# Designing a minibinder against a YbgC/FadM family thioesterase

The target is a YbgC/FadM family acyl-CoA thioesterase from Gammaproteobacteria.

Target sequence: MQSDNKNPVFSQVYRVYYEDTDAGGVIYHSNYLKFMERVRTEWLRSFGYSQHELAKEGLLFVVYSIALRYLAPGRLDDELIVTATVKEAKRASFVFFQQIYKQCVDGDNVLLCEGDVRLSLIDGVHFKSKPLPVGFIDKFLS

Starting minibinder sequence: GARFYRLPDPKRDGFVDFYLDADGRVYRPDNPDALTITVQRRRDGDAPPYYEVRIEFNNFDAQPSLAELDAMIHFLISLAQ

Structure prediction before any mutation:
């Protein structure tokens, strides 16, 4: 795995199932977004933050912008490496850079999709942005 | 003006309805707060083409489902071809 970013790379591996693909066995475009979201959820969990527990406190992580490049198709039964790196963090928002590779046995992994996902922490009651918890940024950008 | 589109939902019985305006905004008829989805086809020399997809959400309460996103993204990719 290659990375030019000095921030830690978090990743998960997913098998592509029949339900993830169209009739021709090609992954639905939206399922790349689903895999990326699951990786971000697990990334957050790895630091002791659960979206469920944050929601009890009226705090929601919401995506407000996604910019992706769809480079190559993924298919039924592929094994995908889905990555997440914190690219930028501000007081009430942060940006992930995420990549999806098809894992290959007999060659280099193939980059299928990559891009930026921009999120805010918001108050689920008033729908206004809120500062990240104290120390939150330090866990990811140290 | 905005153009209306009705697409069959490949995973559900029913349809995905949306407007597409001249600025590339896609929004649902029952919730006109806009989201923007744009798709551009790119090609670097002789390499296979790829698609840049940008999605911006303007209403946190009315984000489309994954099935709705898939239908809209797929449709916009076909228009860009």
């Amino acid at each position: 795995m290659q990375s030019d970013n000095k921030n830690p790379v978090f990743s998960q591996v997913y098998r592509v199932y029949y339900e993830d693909t169209d009739a021709g066995g090609v992954i639905y475009h939206s399922n790349y977004l689903k895999f990326m979201e699951r990786v971000r959820t697990e990334w957050l969990r790895s630091f002791g933050y659960s979206q469920h527990e944050l929601a009890k406190e009226g705090l929601l992580f919401v995506v407000y912008s996604i910019a992706l490049r769809y480079l190559a198709p993924g298919r039924l039964d592929d094994e995908l490496i889905v990555t997440a790196t914190v690219k930028e963090a501000k007081r009430a928002s942060f940006v992930f850079f995420q990549q999806i590779y098809k894992q290959c046995v007999d060659g280099d992994n193939v980059l299928l999709c990559e891009g930026d996902v921009r999120l805010s922490l918001i108050d689920g009651v008033h729908f206004k942005s809120k500062p990240l918890p104290v120390g939150f940024i330090d866990k990811f950008l140290s | 003006g905005a153009r209306f589109y009705r697409l069959p939902d490949p995973k559900r019985d029913g349809f995905v309805d949306f407007y597409l305006d001249a600025d590339g905004r896609v929004y649902r008829p029952d919730n006109p707060d806009a989201l923007t989805i744009t798709v551009q086809r790119r090609r670097d020399g002789d390499a296979p083409p790829y698609y840049e997809v940008r999605i911006e959400f303007n209403n946190f309460d009315a984000q489309p489902s994954l099935a709705e996103l898939d239908a809209m993204i797929h449709f916009l990719i076909s228009l860009a071809q």

Every structure and binding outcome here is an in silico prediction, with nothing measured at the bench.

## Round 1: V53F

With V53F, the design is predicted to bind worse than the starting sequence. Binder Val53 sits in strand 5, where its backbone hydrogen-bonds to that of target Leu68 and its side chain rests against target Tyr70. Phenylalanine keeps both interactions and also reaches the Leu68 side chain, so the added contact brings no benefit. Perhaps the ring is too bulky for a space that suits a compact, β-branched residue. Val53 stays.

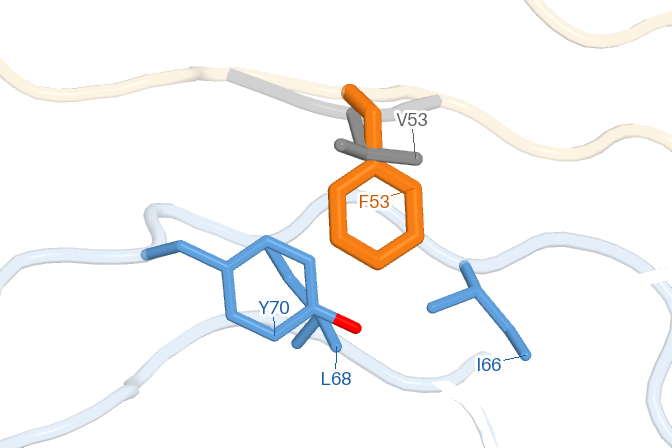
V53F beside target Ile66, Leu68 and Tyr70, with the old side chain in gray, the new one in orange and target residues in blue. The close-ups each come from a single predicted structure, whose polar contacts are dashed; only those that persist from model to model count as bonds in the text.

## Round 2: Y51H/E56R

The Y51H/E56R design is predicted to bind about as well as the parent sequence. Both swaps fall in binder strand 5. Tyr51 pairs with target Tyr70 through the backbone, which histidine does equally well. Glu56 only grazes target Tyr64 and Ser65, whereas arginine lies against Tyr64. Neither that contact nor the charge reversal shows a net benefit, and the pair is dropped.

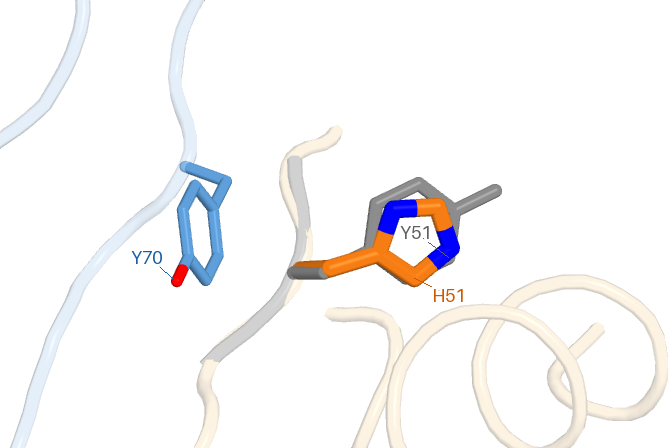
Y51H and the neighboring target Tyr70.

## Round 3: E56P/Q63R

Predicted binding is far worse with E56P/Q63R. In the binder loop after strand 5, Arg63 preserves the hydrogen bond from Gln63 to the backbone of target Val63. Pro56, like the glutamate, hardly meets target Tyr64 and Ser65. The contacts therefore do not explain the loss. Proline is the natural suspect, because it lacks an amide hydrogen and could distort a strand that pairs with the target, but the two swaps are not separated. The parent sequence stands.

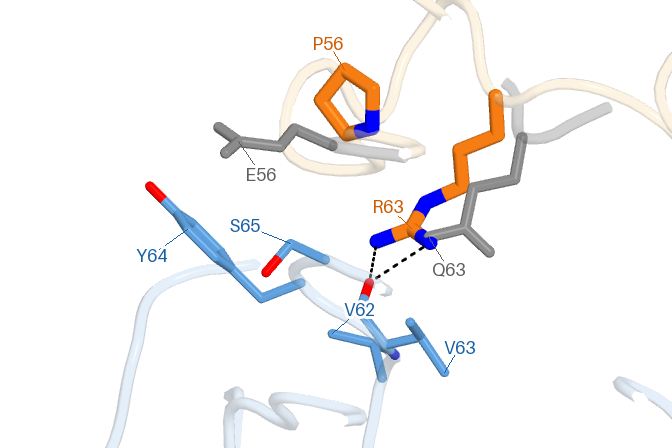
E56P and Q63R with target Val62, Val63, Tyr64 and Ser65.

## Round 4: Y50W/D61N

Y50W/D61N leaves predicted binding essentially unchanged. Binder Tyr50, in strand 5, leans on target Arg69 and Leu71, and tryptophan covers the same residues. In the loop, binder Asn61 touches target Phe127 just as Asp61 does. A larger ring at one site and the loss of a charge at the other appear tolerated together, but neither is carried forward.

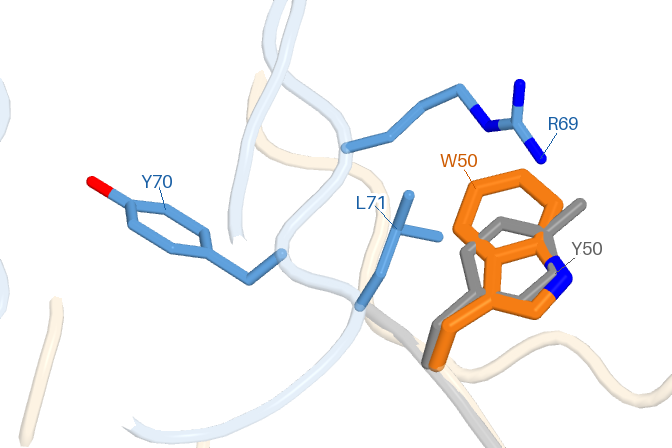
Y50W against target Arg69, Tyr70 and Leu71.

## Round 5: Y51F/H74S

The Y51F/H74S design is predicted to bind better. Phe51 loses the tyrosine hydroxyl but keeps its backbone pairing with target Tyr70. The visible change is in binder helix 1, where His74 has no consistent contact with the target and Ser74 forms a hydrogen bond to target His29. A small hydroxyl may fit beside that imidazole more readily than a second ring does. This is a plausible source of the gain, although Phe51 could also contribute. Both swaps enter the parent sequence.

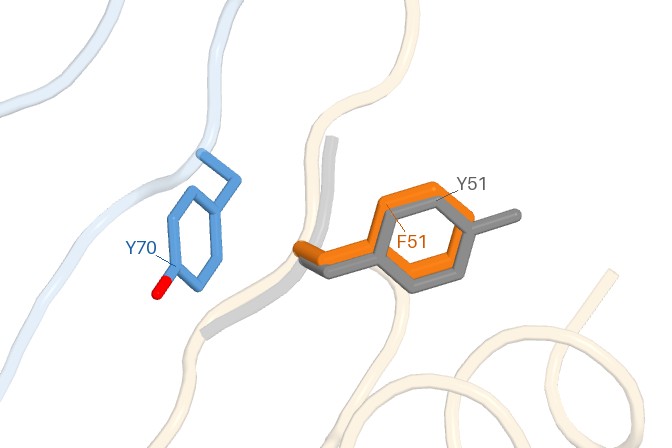
Y51F next to target Tyr70.

## Round 6: K11D/I73L

With K11D/I73L, predicted binding stays about level. Binder Lys11, in a loop, hydrogen-bonds to the backbone of target Glu19 and lies against target Tyr28, and the short, acidic aspartate does neither. In helix 1, Leu73 takes over the contact of Ile73 with target His29.

Elsewhere, binder Arg54, Asp61 and Leu66 lose their packing against target Ala67, Phe127 and Ser30, respectively. That so much can go with little effect suggests these contacts are peripheral. The parent sequence is kept.

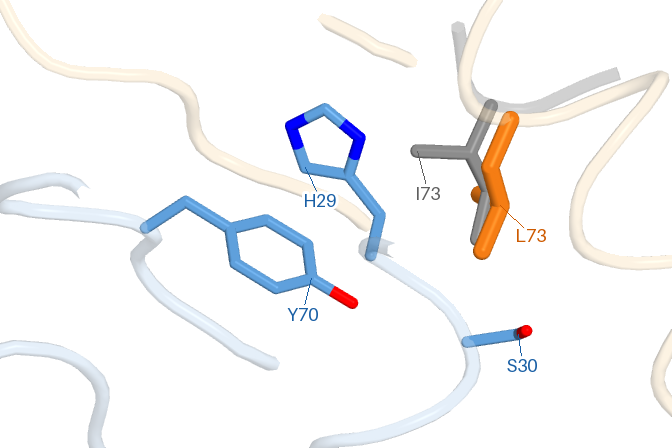
I73L with target His29, Ser30 and Tyr70.

## Round 7: F57R/I77T

The F57R/I77T design is predicted to bind far worse. Binder Phe57, in strand 5, spreads its ring over target Val63, Tyr64 and Ile66. Arginine retains the backbone pairing with Tyr64 but trades that packing for a hydrogen bond to the Val63 backbone. In helix 1, Ile77 rests on target His29, which the smaller threonine scarcely reaches. Binder Glu56 also loses a hydrogen bond to target Ser65, and Asp61 slips off target Phe127.

Both swaps replace a hydrophobic contact with a more polar residue, and placing a charge against a largely nonpolar patch could be especially costly. The blame cannot be divided, and both are discarded.

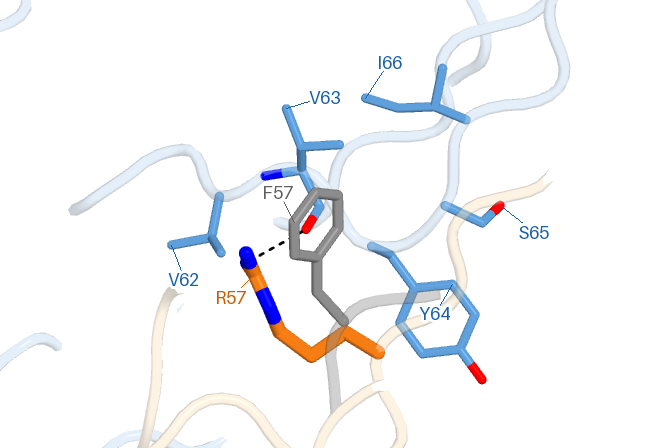
F57R beside the target stretch from Val62 to Ile66.

## Round 8: D70E

D70E on its own is predicted to improve binding. Binder Asp70, in helix 1, already hydrogen-bonds to the backbones of target His29 and Ser30 and to the Ser30 side chain, while packing against Tyr28 and Ser30. Glutamate keeps those hydrogen bonds, adds one to the His29 side chain, and now packs against Tyr28 and His29.

His29 and Ser30 lie at the start of a target helix, where free backbone amides and the helix dipole tend to favor a carboxylate. The extra methylene probably lets the acid settle there with better geometry. The gain comes even though binder Lys11 loses its hydrogen bond to target Glu19. Glu70 joins the parent sequence.

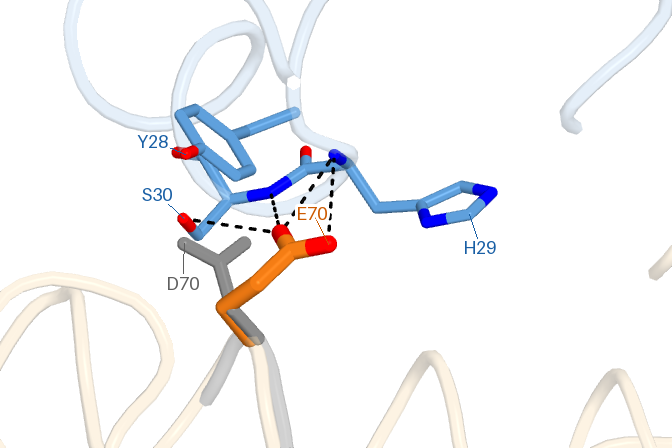
D70E at target Tyr28, His29 and Ser30.

## Round 9: I55N/E70D

Combining I55N/E70D gives a design predicted to bind far worse. Back at aspartate, binder position 70 keeps only the contact with target Tyr28 and the hydrogen bond to the His29 backbone, losing its hold on Ser30 and on the His29 side chain. In strand 5, Asn55 still pairs with the backbone of target Ile66, but on either side of the pairing region things loosen: binder Glu56 loses its bond to target Ser65, and Phe57 no longer packs against Ile66.

Undoing the previous gain presumably accounts for part of the drop. Asparagine, which is polar and a poorer strand former than isoleucine, may add to it. Ile55 and Glu70 remain.

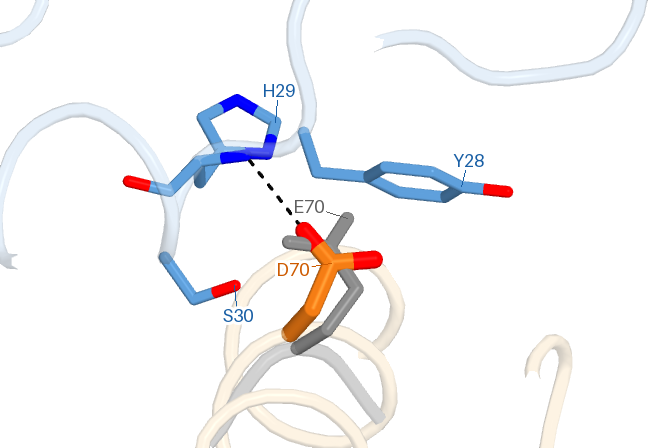
E70D with target Tyr28, His29 and Ser30.

## Round 10: E56D

E56D makes no appreciable difference to predicted binding. In the current parent sequence, binder Glu56 hydrogen-bonds to target Ser65. Aspartate does the same, and binder Arg54 picks up a bond to that serine too. Side-chain length seems to matter much less for this acid than for the one at position 70. Glu56 is retained.

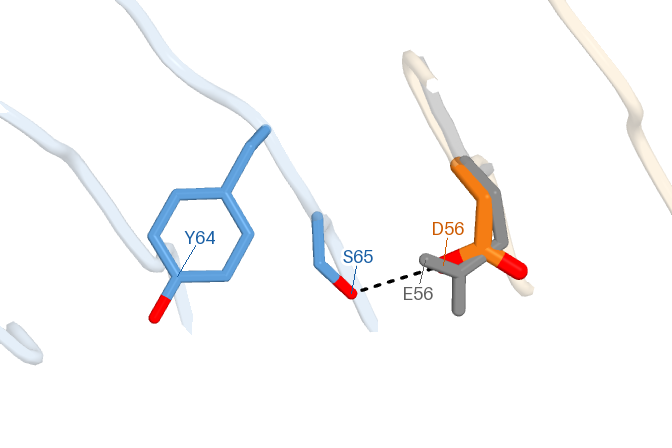
E56D near target Tyr64 and Ser65.

## Round 11: F51H/E70D

For F51H/E70D, the prediction is far worse binding. Binder His51 maintains the backbone pairing with target Tyr70. Asp70 again holds only target Tyr28 and the His29 backbone, and the return of the bond between binder Lys11 and target Glu19 does not make up for it.

The same thinning of contacts in rounds 9 and 11 points toward the shortened acid. Histidine at 51 was tolerated in round 2, but there it replaced tyrosine and had a different partner, so a cost from losing Phe51 remains possible. Neither swap is kept.

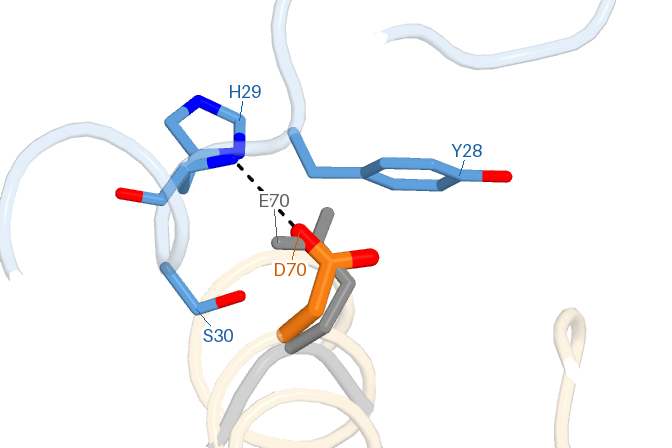
E70D facing target Tyr28, His29 and Ser30.

## Round 12: K11F/F57V

The K11F/F57V design is predicted to bind better than the parent sequence. Binder Phe11 takes over the lysine's contact with target Tyr28, setting one aromatic ring against another. Val57 keeps the backbone pairing and packing with target Tyr64 but gives up the reach of Phe57 to Val63 and Ile66.

The surroundings adjust as well. Binder Gln63 regains its hydrogen bond to the backbone of target Val63, and binder Leu69 meets target Leu33. Meanwhile, the Leu66 backbone loses its bond to target Ser30, and Glu70 loses its bond to the His29 side chain.

Valine is nonpolar and favors strands, and its smaller size may let the helix sit differently. Read alongside round 7, this suggests that position 57 needs hydrophobic character more than bulk, though the gain could equally come from Phe11. Both swaps are carried forward.

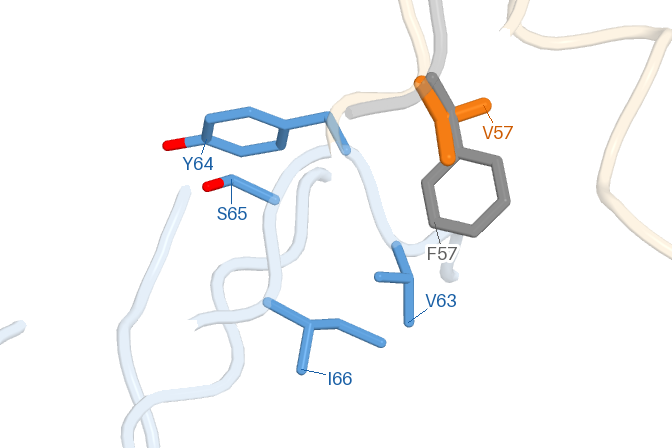
F57V with target Val63, Tyr64, Ser65 and Ile66.

## Round 13: Q63E/I73L

Predicted binding holds steady with Q63E/I73L. Binder Glu63 still hydrogen-bonds to the backbone of target Val63, and Leu73 again stands in for isoleucine against target His29. Binder Glu70 and Ile77 gain packing against target Ser30 and Tyr70, respectively, while binder Phe60 loses target Val62. These shifts seem to be minor or to cancel, and the parent sequence is unchanged.

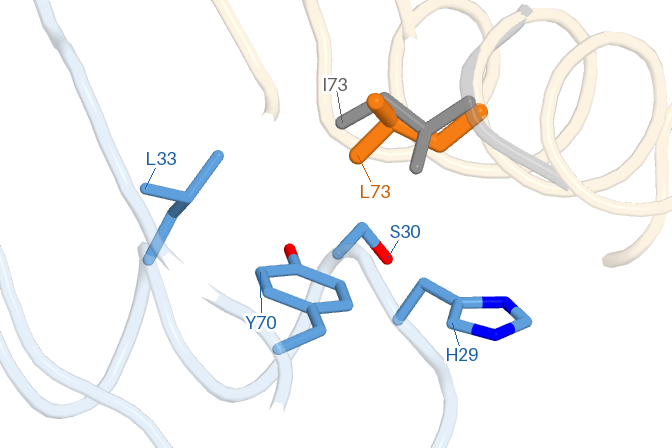
I73L among target His29, Ser30, Leu33 and Tyr70.

## Round 14: P49Y

The P49Y design is predicted to bind much like the parent sequence. Binder Pro49, in the loop before strand 5, only brushes target Leu71, and tyrosine does no more. Binder Gln63 gains a contact with target Val62, to no evident effect. Position 49 probably lies too far out for a larger side chain to help, and proline stays.

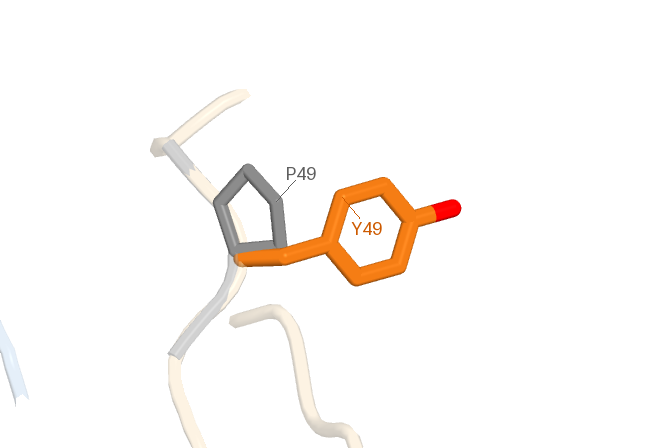
P49Y, with no target residue close enough to be drawn.

## Round 15: Q63W/E70M

With Q63W/E70M, the design is predicted to bind far worse. Methionine has roughly the reach of glutamate but no carboxylate. Binder Met70 packs against target Ser30 and bonds to it through its own backbone, while the glutamate's hydrogen bonds and its packing against Tyr28 and His29 disappear. Binder Phe11 also comes off Tyr28.

Trp63 keeps the bond to the backbone of target Val63 and settles on target Val62 and Ile122, the very residues that binder Phe60 now loses. It appears to displace a contact that was already there. Binder Phe51 gains packing against target Tyr70, without rescuing the design. Losing the acid fits the earlier results at position 70, but tryptophan may share the blame. Both swaps are dropped.

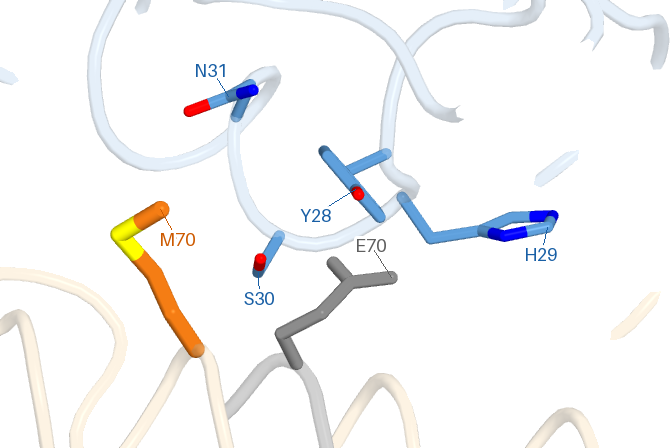
E70M beside target Tyr28, His29, Ser30 and Asn31.

## Round 16: D61L

D61L is neutral for predicted binding. Leucine at this binder loop position touches target Phe127 as aspartate does. A hydrophobic partner might seem a better match for the ring, but with asparagine also tolerated in round 4, the site looks fairly indifferent to chemistry. Asp61 remains.

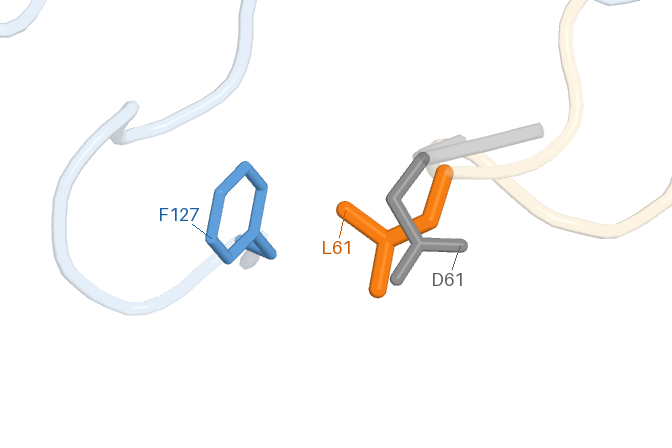
D61L against target Phe127.

## The resulting design and what the target favors

The best design is the one from round 12, which carries K11F/Y51F/F57V/D70E/H74S. It is predicted to bind far better than the starting sequence, and its interface is modelled with confidence.

Final minibinder sequence: GARFYRLPDPFRDGFVDFYLDADGRVYRPDNPDALTITVQRRRDGDAPPYFEVRIEVNNFDAQPSLAELEAMISFLISLAQ

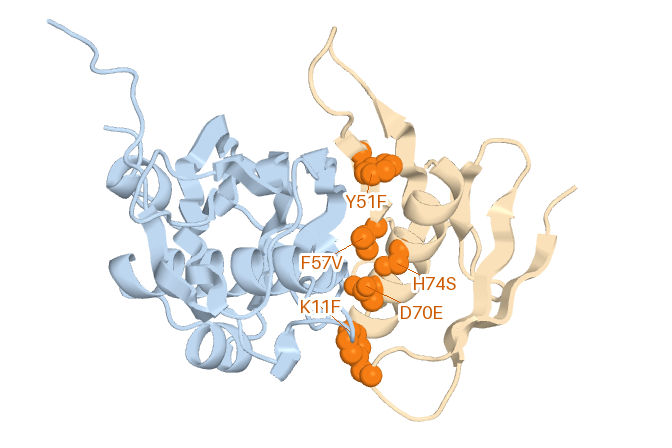
The whole final complex, with the target in pale blue, the binder in pale orange and the side chains that differ from the start as orange spheres.

The predictions favor a binder that joins the target's sheet, with binder positions 51, 53, 55 and 57 pairing through their backbones with target Tyr70, Leu68, Ile66 and Tyr64. Compact, β-branched hydrophobic residues suit 53, 55 and 57, and the best design has aromatic rings at 50 and 51. Beyond the strand, binder Phe60 covers target Val62 and Ile122.

They also favor a helix laid against target Tyr28, His29 and Ser30. The clearest preference is for glutamate at binder position 70, the only gain traced to a lone swap. Around it, the favored arrangement has a small hydrogen-bonding residue at 74, aliphatic side chains at 66, 69, 73 and 77, and phenylalanine at 11 against target Tyr28. Ser74 and Phe11 each arrived with a partner, so their individual worth is uncertain. Positions 49 and 61 look permissive, as does 56 among the charged residues tried.

The predictions argue against a bulky ring at 53 and against shortening or removing the acid at 70. On the weaker evidence of paired swaps, they also discourage proline within the pairing strand, polar or charged residues at 55, 57 and 77, and a large aromatic at 63 that competes with Phe60.